# Variants of a minibinder against a Flavobacteriales acyl-CoA thioesterase

Target, acyl-CoA thioesterase from Flavobacteriales: MKTHSNTPVEVRFSDIDMAGHVHNSRYLSYFEQARIDFMSEMTGEDWNWREKGIVLGRNEIDYITPIYLHDKIYIITKCDHVGNKSFTLSYELYKIVEDGDDILSTKGRSILVCMDFKTDESQELFEEWKEYLMASLESQ

Starting minibinder: RRAEFTVRAEGGVAVLEFALEMLAEVRDKVRREPDDAFMTTFQFFFRDPEDGKMNVVTIDVRYFDN

This is the structural model for those sequences.
Amino acid sequence: MKTHSNTPVEVRFSDIDMAGHVHNSRYLSYFEQARIDFMSEMTGEDWNWREKGIVLGRNEIDYITPIYLHDKIYIITKCDHVGNKSFTLSYELYKIVEDGDDILSTKGRSILVCMDFKTDESQELFEEWKEYLMASLESQ
Amino acid sequence: RRAEFTVRAEGGVAVLEFALEMLAEVRDKVRREPDDAFMTTFQFFFRDPEDGKMNVVTIDVRYFDN
């Protein structure tokens, strides 16, 4: 059972400020894509997100080194905590280098709350979600 | 070490009260963790009970070298 996701990300010219660095607002979009990839692996592609899903409760992003236009980057996403109605995803964004270990550029965490969108109320995590999330948490 | 703190929020008094609470949480987090980051962004999401709208409080902490 796969317990983490790897999301390659393309840095685009429009992501870059005049100094050649990725704007911090673009990191949020990169982590959103990584979150979608993780969720898709957990639920499969057929999950009906219109009725039951998640909402974002918190984000935290630690910027360690900048990202430049020609950097090749990817994000590793794992579960960091499992609650009754919520869970936390952690993100590590790496820059690929030709020699040596890839460089950790950015760390993030998102707290996500399971929701019933018909009632607009939080609800307990589904058992299948708990199983996947616990496996991800324990593999660390 | 010096830092610049930026707080961004929009909404009524309830959002202001929430932002004060979140700033205390950020203070505590910054105190506890050794930090190799040059900047940290926190986002906190709050549903205002008066109008039911979702609001965000963003707190940026940018560190200066030296």

All structures and binding effects were computed rather than measured, and may be mistaken.

## 1. E25->R

The first design reversed the charge of binder E25, a helix residue salt-bridged to target R58. The calculation strongly disfavored it and could not place the binder reliably. An attraction had probably become a repulsion between two arginines.

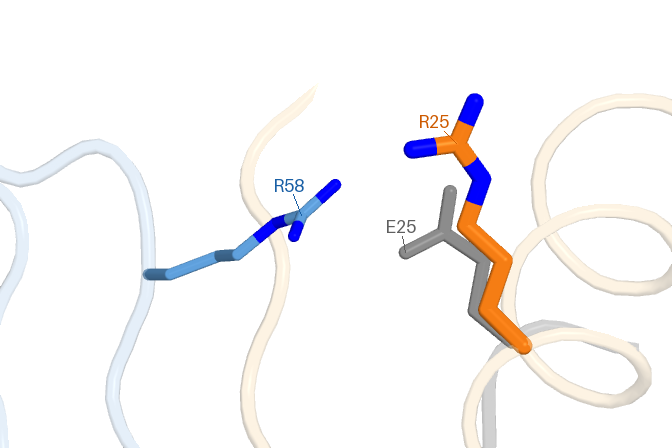
E25->R overlaid on the template pose, with the old side chain gray, the new one orange and target R58 blue. Here and below, any dashes link polar atoms that lie close in one sampled model; some don't hold up in repeat predictions, and the text doesn't count them.

## 2. F64->P

Binder F64, in the third strand, had no persistent contact with the target. Proline there was predicted to weaken binding, and the docking became uncertain. Lacking an amide hydrogen, proline may have disturbed the binder's own sheet.

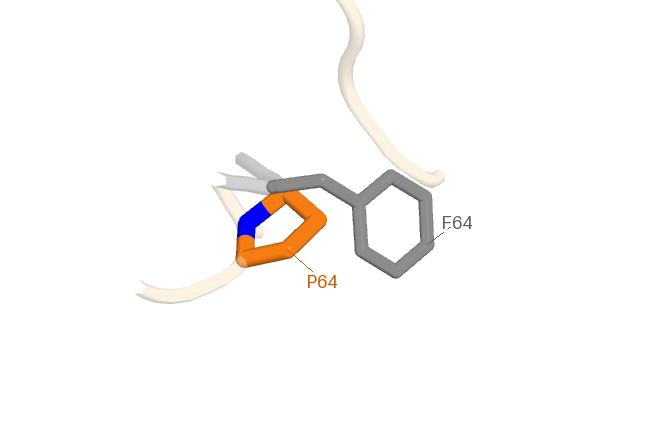
F64->P on the template pose, with no target residue close enough to draw.

## 3. M39->Q

In the binder's second strand, M39 lay against target N24 and Y63 and shared a backbone hydrogen bond with the latter. Glutamine was disfavored, and no dependable complex emerged. Although similar in length, its polar amide presumably suited the tyrosine ring less well than methionine's thioether.

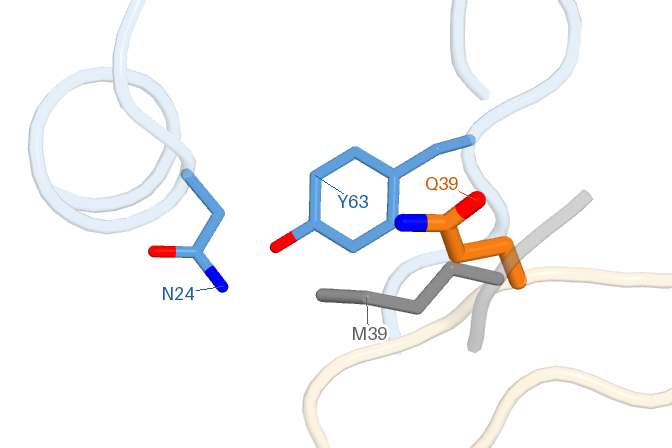
M39->Q on the template pose, beside target N24 and Y63.

## 4. V13->S

Serine replaced V13, a binder loop residue without a regular target partner. Predicted binding weakened, and the binder's position was poorly defined. No lost contact explained this, though valine may have helped stabilize the fold.

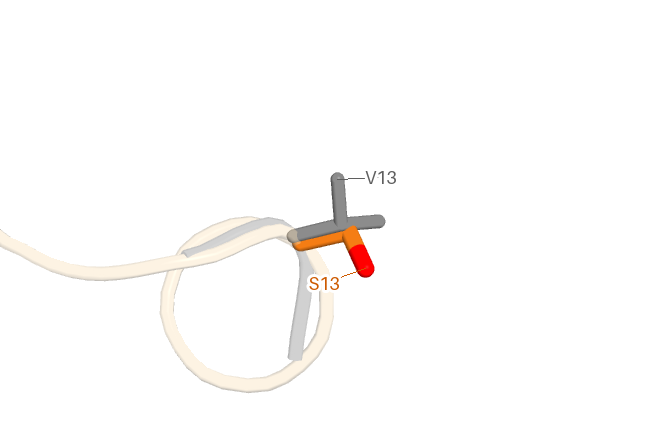
V13->S on the template pose, with no target residue in range.

## 5. T40->R

T40, on the binder's second strand, hydrogen-bonded to target D62. Mutating it to arginine was predicted to strengthen binding greatly. R40 rested against D62 and formed a salt bridge with it, while binder F45 lost contact with target R58. Pairing the carboxylate with a long, positive side chain likely accounted for the gain. This design became the template.

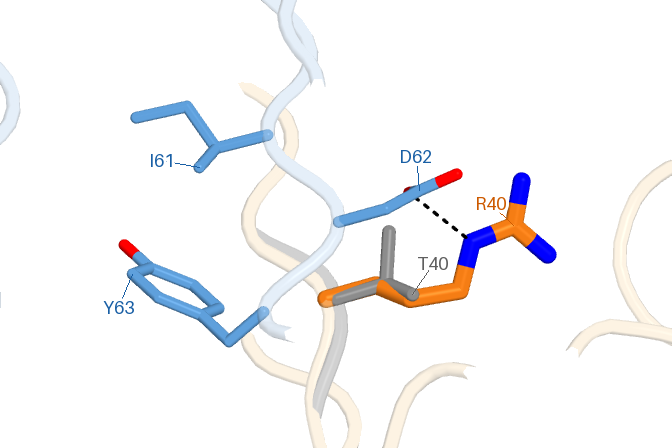
T40->R with target I61, D62 and Y63.

## 6. F38->N

On the same strand, binder F38 covered target Y63, I64, T65 and P66 and made a backbone hydrogen bond with Y63. Asparagine was heavily disfavored, leaving no trustworthy binding mode. A short, polar side chain probably could not replace the ring's broad packing surface.

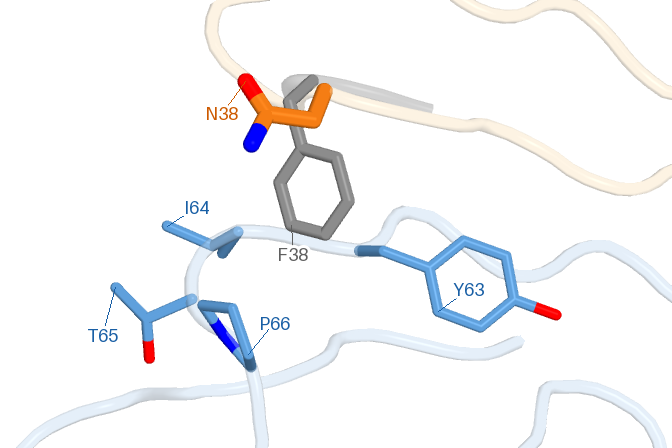
F38->N on the template pose, against target Y63 through P66.

## 7. F38->Y

The next design added a hydroxyl to that ring, which lay over target Y63 through P66. The calculation favored it, and Y38 joined R40 in the template. Tyrosine kept the same partners and backbone hydrogen bond, so the contacts did not explain the gain. Its polar tip may have better suited a partly exposed site.

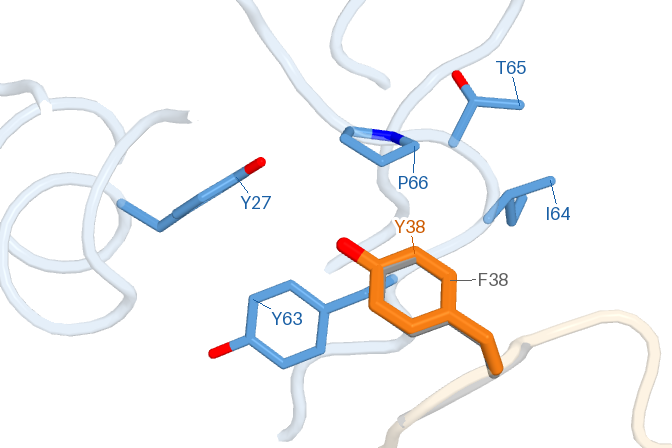
F38->Y with target Y27 and Y63 through P66.

## 8. A37->L

Binder A37, in the loop leading into the second strand, touched target D62. Enlarging it to leucine was predicted to weaken binding. L37 reached target I64 as well as D62, and binder M39 gained contact with target N24, but binder R40 no longer nestled against D62. The extra bulk may have crowded the arginine.

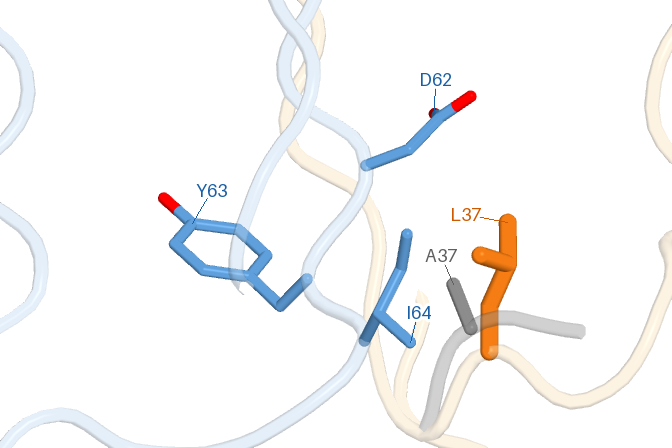
A37->L with target D62, Y63 and I64.

## 9. D36->P

In the same binder loop, D36 only grazed target I64. The calculation came out strongly against proline, which grazed I64 in much the same way. The cause was not evident from the contacts and may have lain in the loop's conformation.

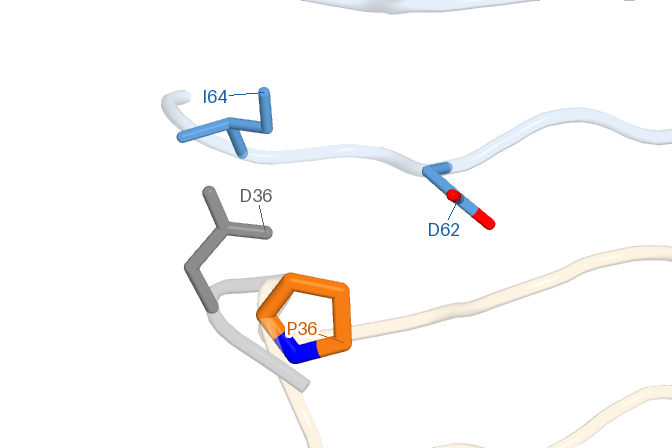
D36->P near target D62 and I64.

## 10. F45->A

Toward the far end of the second strand, binder F45 met target L56 and G57, with a backbone hydrogen bond to G57. Trimming it to alanine left predicted binding about the same, and the template kept F45. Alanine preserved both interactions with G57 but lost L56, and binder Q43 stopped packing against target N59. Backbone pairing seemed to matter more here than the ring.

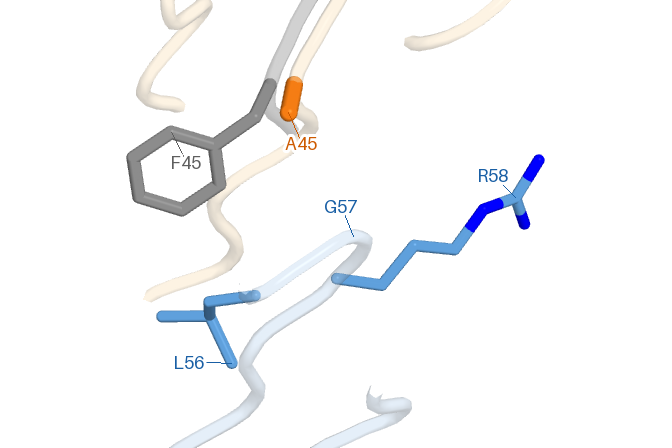
F45->A with target L56, G57 and R58.

## 11. E25->D + Q43->G + F45->Y

In the template, E25 paired with target R58, Q43 touched target L28 and hydrogen-bonded to N59, and F45 met target L56 and G57. Mutating all three was disfavored. D25 and Y45 retained their predecessors' interactions, whereas G43 kept only the backbone bond to N59. Glycine, flexible and without a side chain, was the likeliest cause, but no design isolated it.

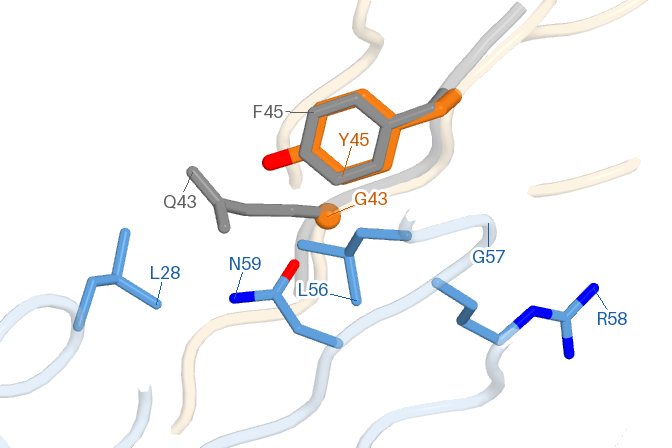
Q43->G and F45->Y with target L28 and L56 through N59.

## 12. E25->W

Tryptophan replaced the binder glutamate that bridged to target R58. Binding was predicted to weaken. The binder adopted a different pose, with W25 against target M115, F117 and D120 and hydrogen-bonded to D120. These new contacts apparently did not make up for losing the charge pair and the original arrangement.

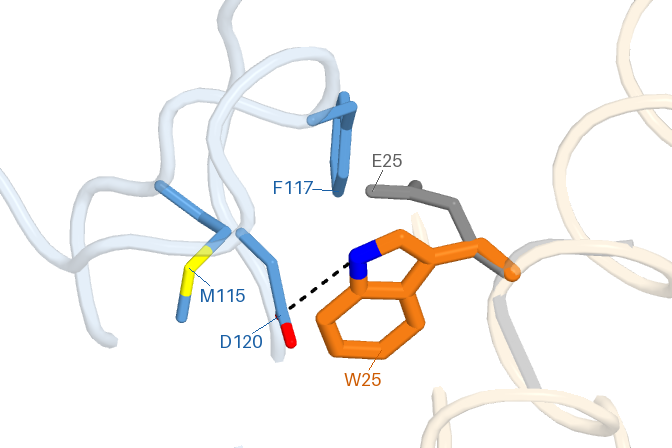
E25->W with target M115, F117 and D120, the old binder overlaid on the new pose.

## 13. F42->A

Midway along the second strand, binder F42 leaned on target E60. Alanine sharply weakened predicted binding, and the calculation settled on no reliable placement. The ring may have both covered the glutamate's aliphatic stem and supported the binder's own structure.

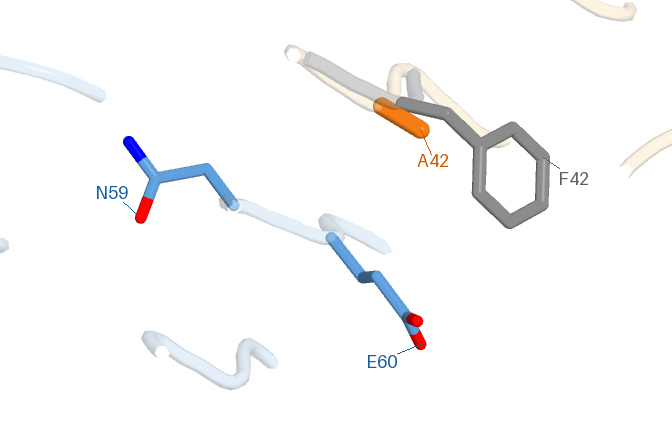
F42->A on the template pose, with target N59 and E60.

## 14. E25->H + Y38->R + F45->S

This design altered the binder's partner for target R58, its ring over target Y63 through P66, and its ring beside target L56 and G57. It was strongly disfavored, with no convincing docked structure. Earlier designs pointed to positions 25 and 38 more than 45, although the effects could not be separated.

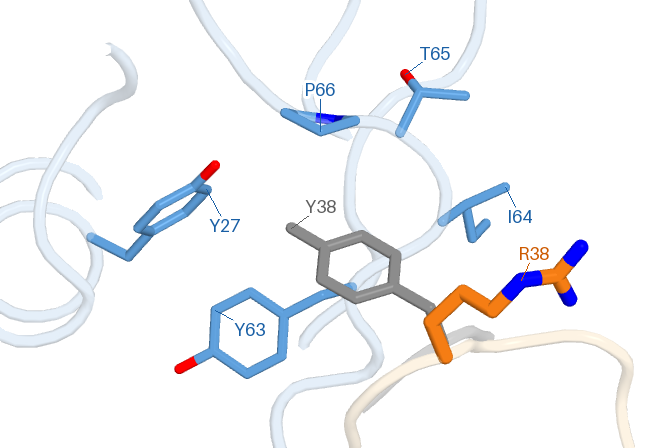
Y38->R on the template pose, with target Y27 and Y63 through P66.

## 15. A14->S + L20->R + D35->T

Binder A14 and L20 sat in the helix and D35 in the following loop, none in lasting contact with the target. The combination was predicted to strengthen binding, and all three mutations entered the template. S14 and R20 stayed off the interface, while T35 just brushed target D62. D35 had been near that carboxylate in the starting model, so relief of repulsion was plausible, but no single mutation could be credited.

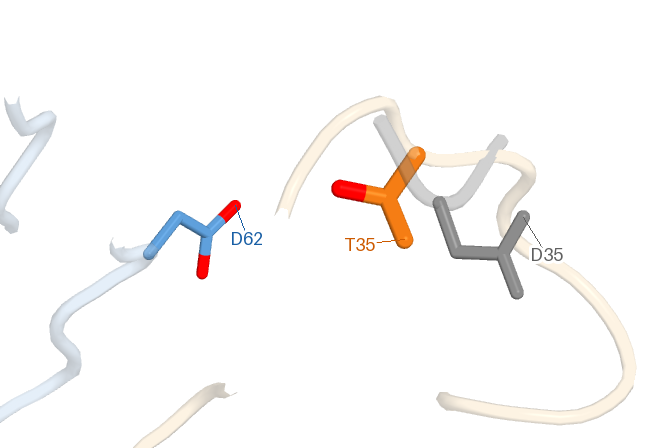
D35->T beside target D62.

## 16. R47->K

R47, late in the binder's second strand, formed a salt bridge with target D120. The calculation was essentially indifferent to lysine, which was not carried forward. K47 kept the bridge, though binder A37 lost a contact with target Y63. Either positive side chain appeared adequate.

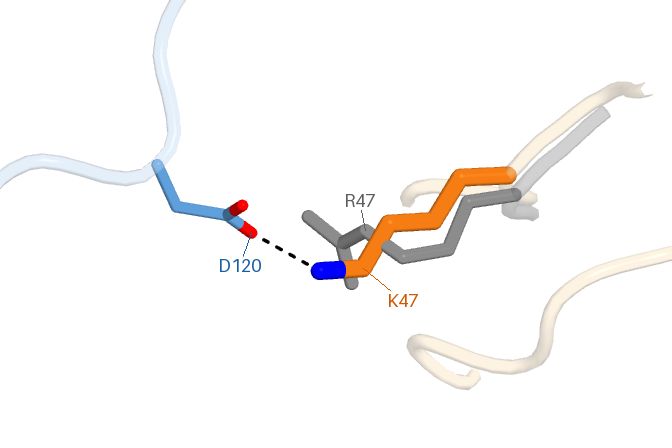
R47->K beside target D120.

## 17. V56->T

Binder V56, in the third strand, did not consistently touch the target. Threonine made little difference to predicted binding, so valine stayed. T56 also lay off the interface, and binder A37 again lost touch with target Y63. Being branched like valine, threonine probably preserved the strand.

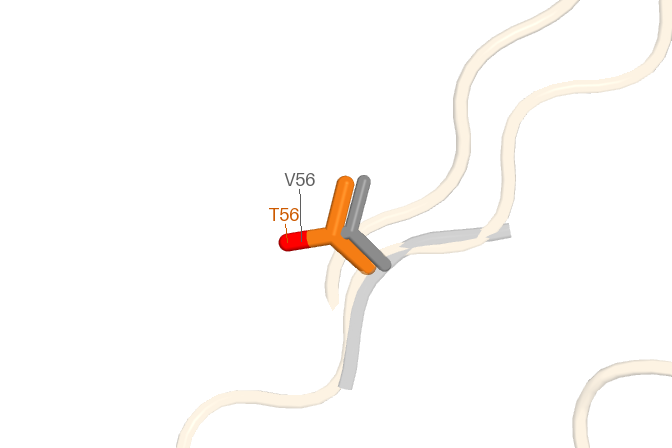
V56->T, with no target residue near enough to show.

## 18. D36->W

In this template, loop residue D36 had no stable target contact. Tryptophan was predicted to weaken binding greatly, and it found no target partner either. With proline also disfavored here, aspartate may have been shaping the binder's loop, as it often does through local hydrogen bonds.

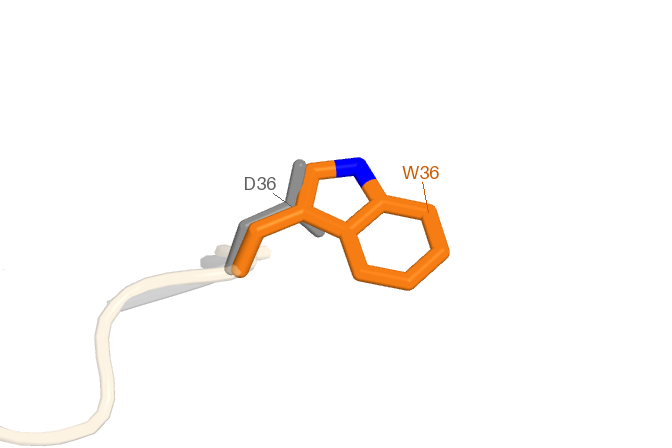
D36->W, with no target residue within drawing distance.

## 19. K53->R

Arginine replaced K53, a residue of the binder's third strand with no sustained target contact. The calculation was roughly neutral, and the template was retained. R53 gained no partner, while binder K29 lost its salt bridge to target E60 and binder A37 its contact with target Y63. Neither interaction therefore seemed decisive.

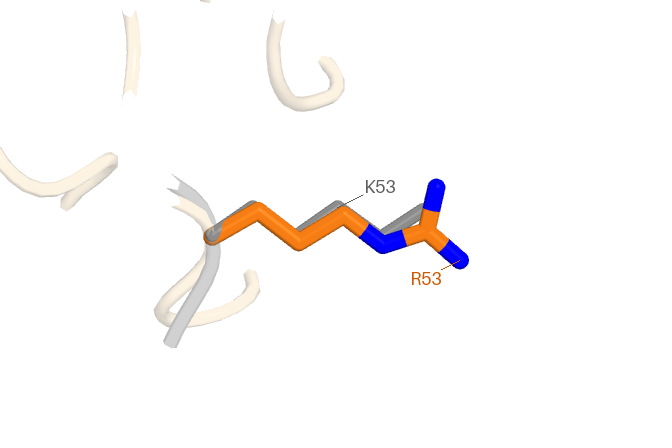
K53->R, with no target residue nearby to draw.

## The best design and what the target wants

Design 15 was the best overall, strongly favored over the start and with a confidently predicted interface. It carried A14->S + L20->R + D35->T + F38->Y + T40->R.

Final sequence: RRAEFTVRAEGGVSVLEFAREMLAEVRDKVRREPTDAYMRTFQFFFRDPEDGKMNVVTIDVRYFDN

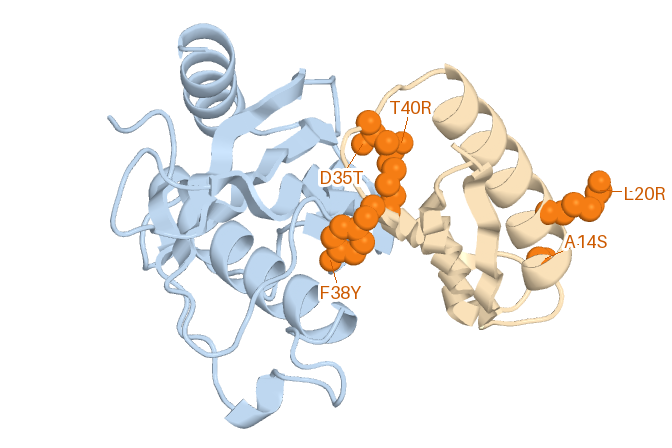
The final complex, with the target pale blue, the binder pale orange and side chains that differ from the start as orange spheres.

The predictions favored a binder strand paired along the target's backbone, with binder residues 38 and 39 hydrogen-bonded to target Y63, 41 to I61, 43 to N59 and 45 to G57. On that strand they preferred an aromatic ring at 38, tyrosine over phenylalanine, along with methionine at 39, arginine at 40 facing target D62, and phenylalanine at 42. Binder T41 and Q43 added further hydrogen bonds, though neither was varied alone, and position 45 tolerated alanine.

Around the strand, the calculation favored complementary charges: an acid at binder 25 for target R58, and either arginine or lysine at binder 47 for target D120. In the binder's loop it preferred aspartate at 36 and a small residue at 37, while threonine at 35 was favored only as part of a combination.

By these predictions, a binder should avoid losing the acid at 25, stripping the rings from 38 or 42, or adding bulk at 36 or 37. Proline at 36 or 64 and serine at 13 were also disfavored despite little or no target contact at those positions, probably because the strand depended on the fold that presented it.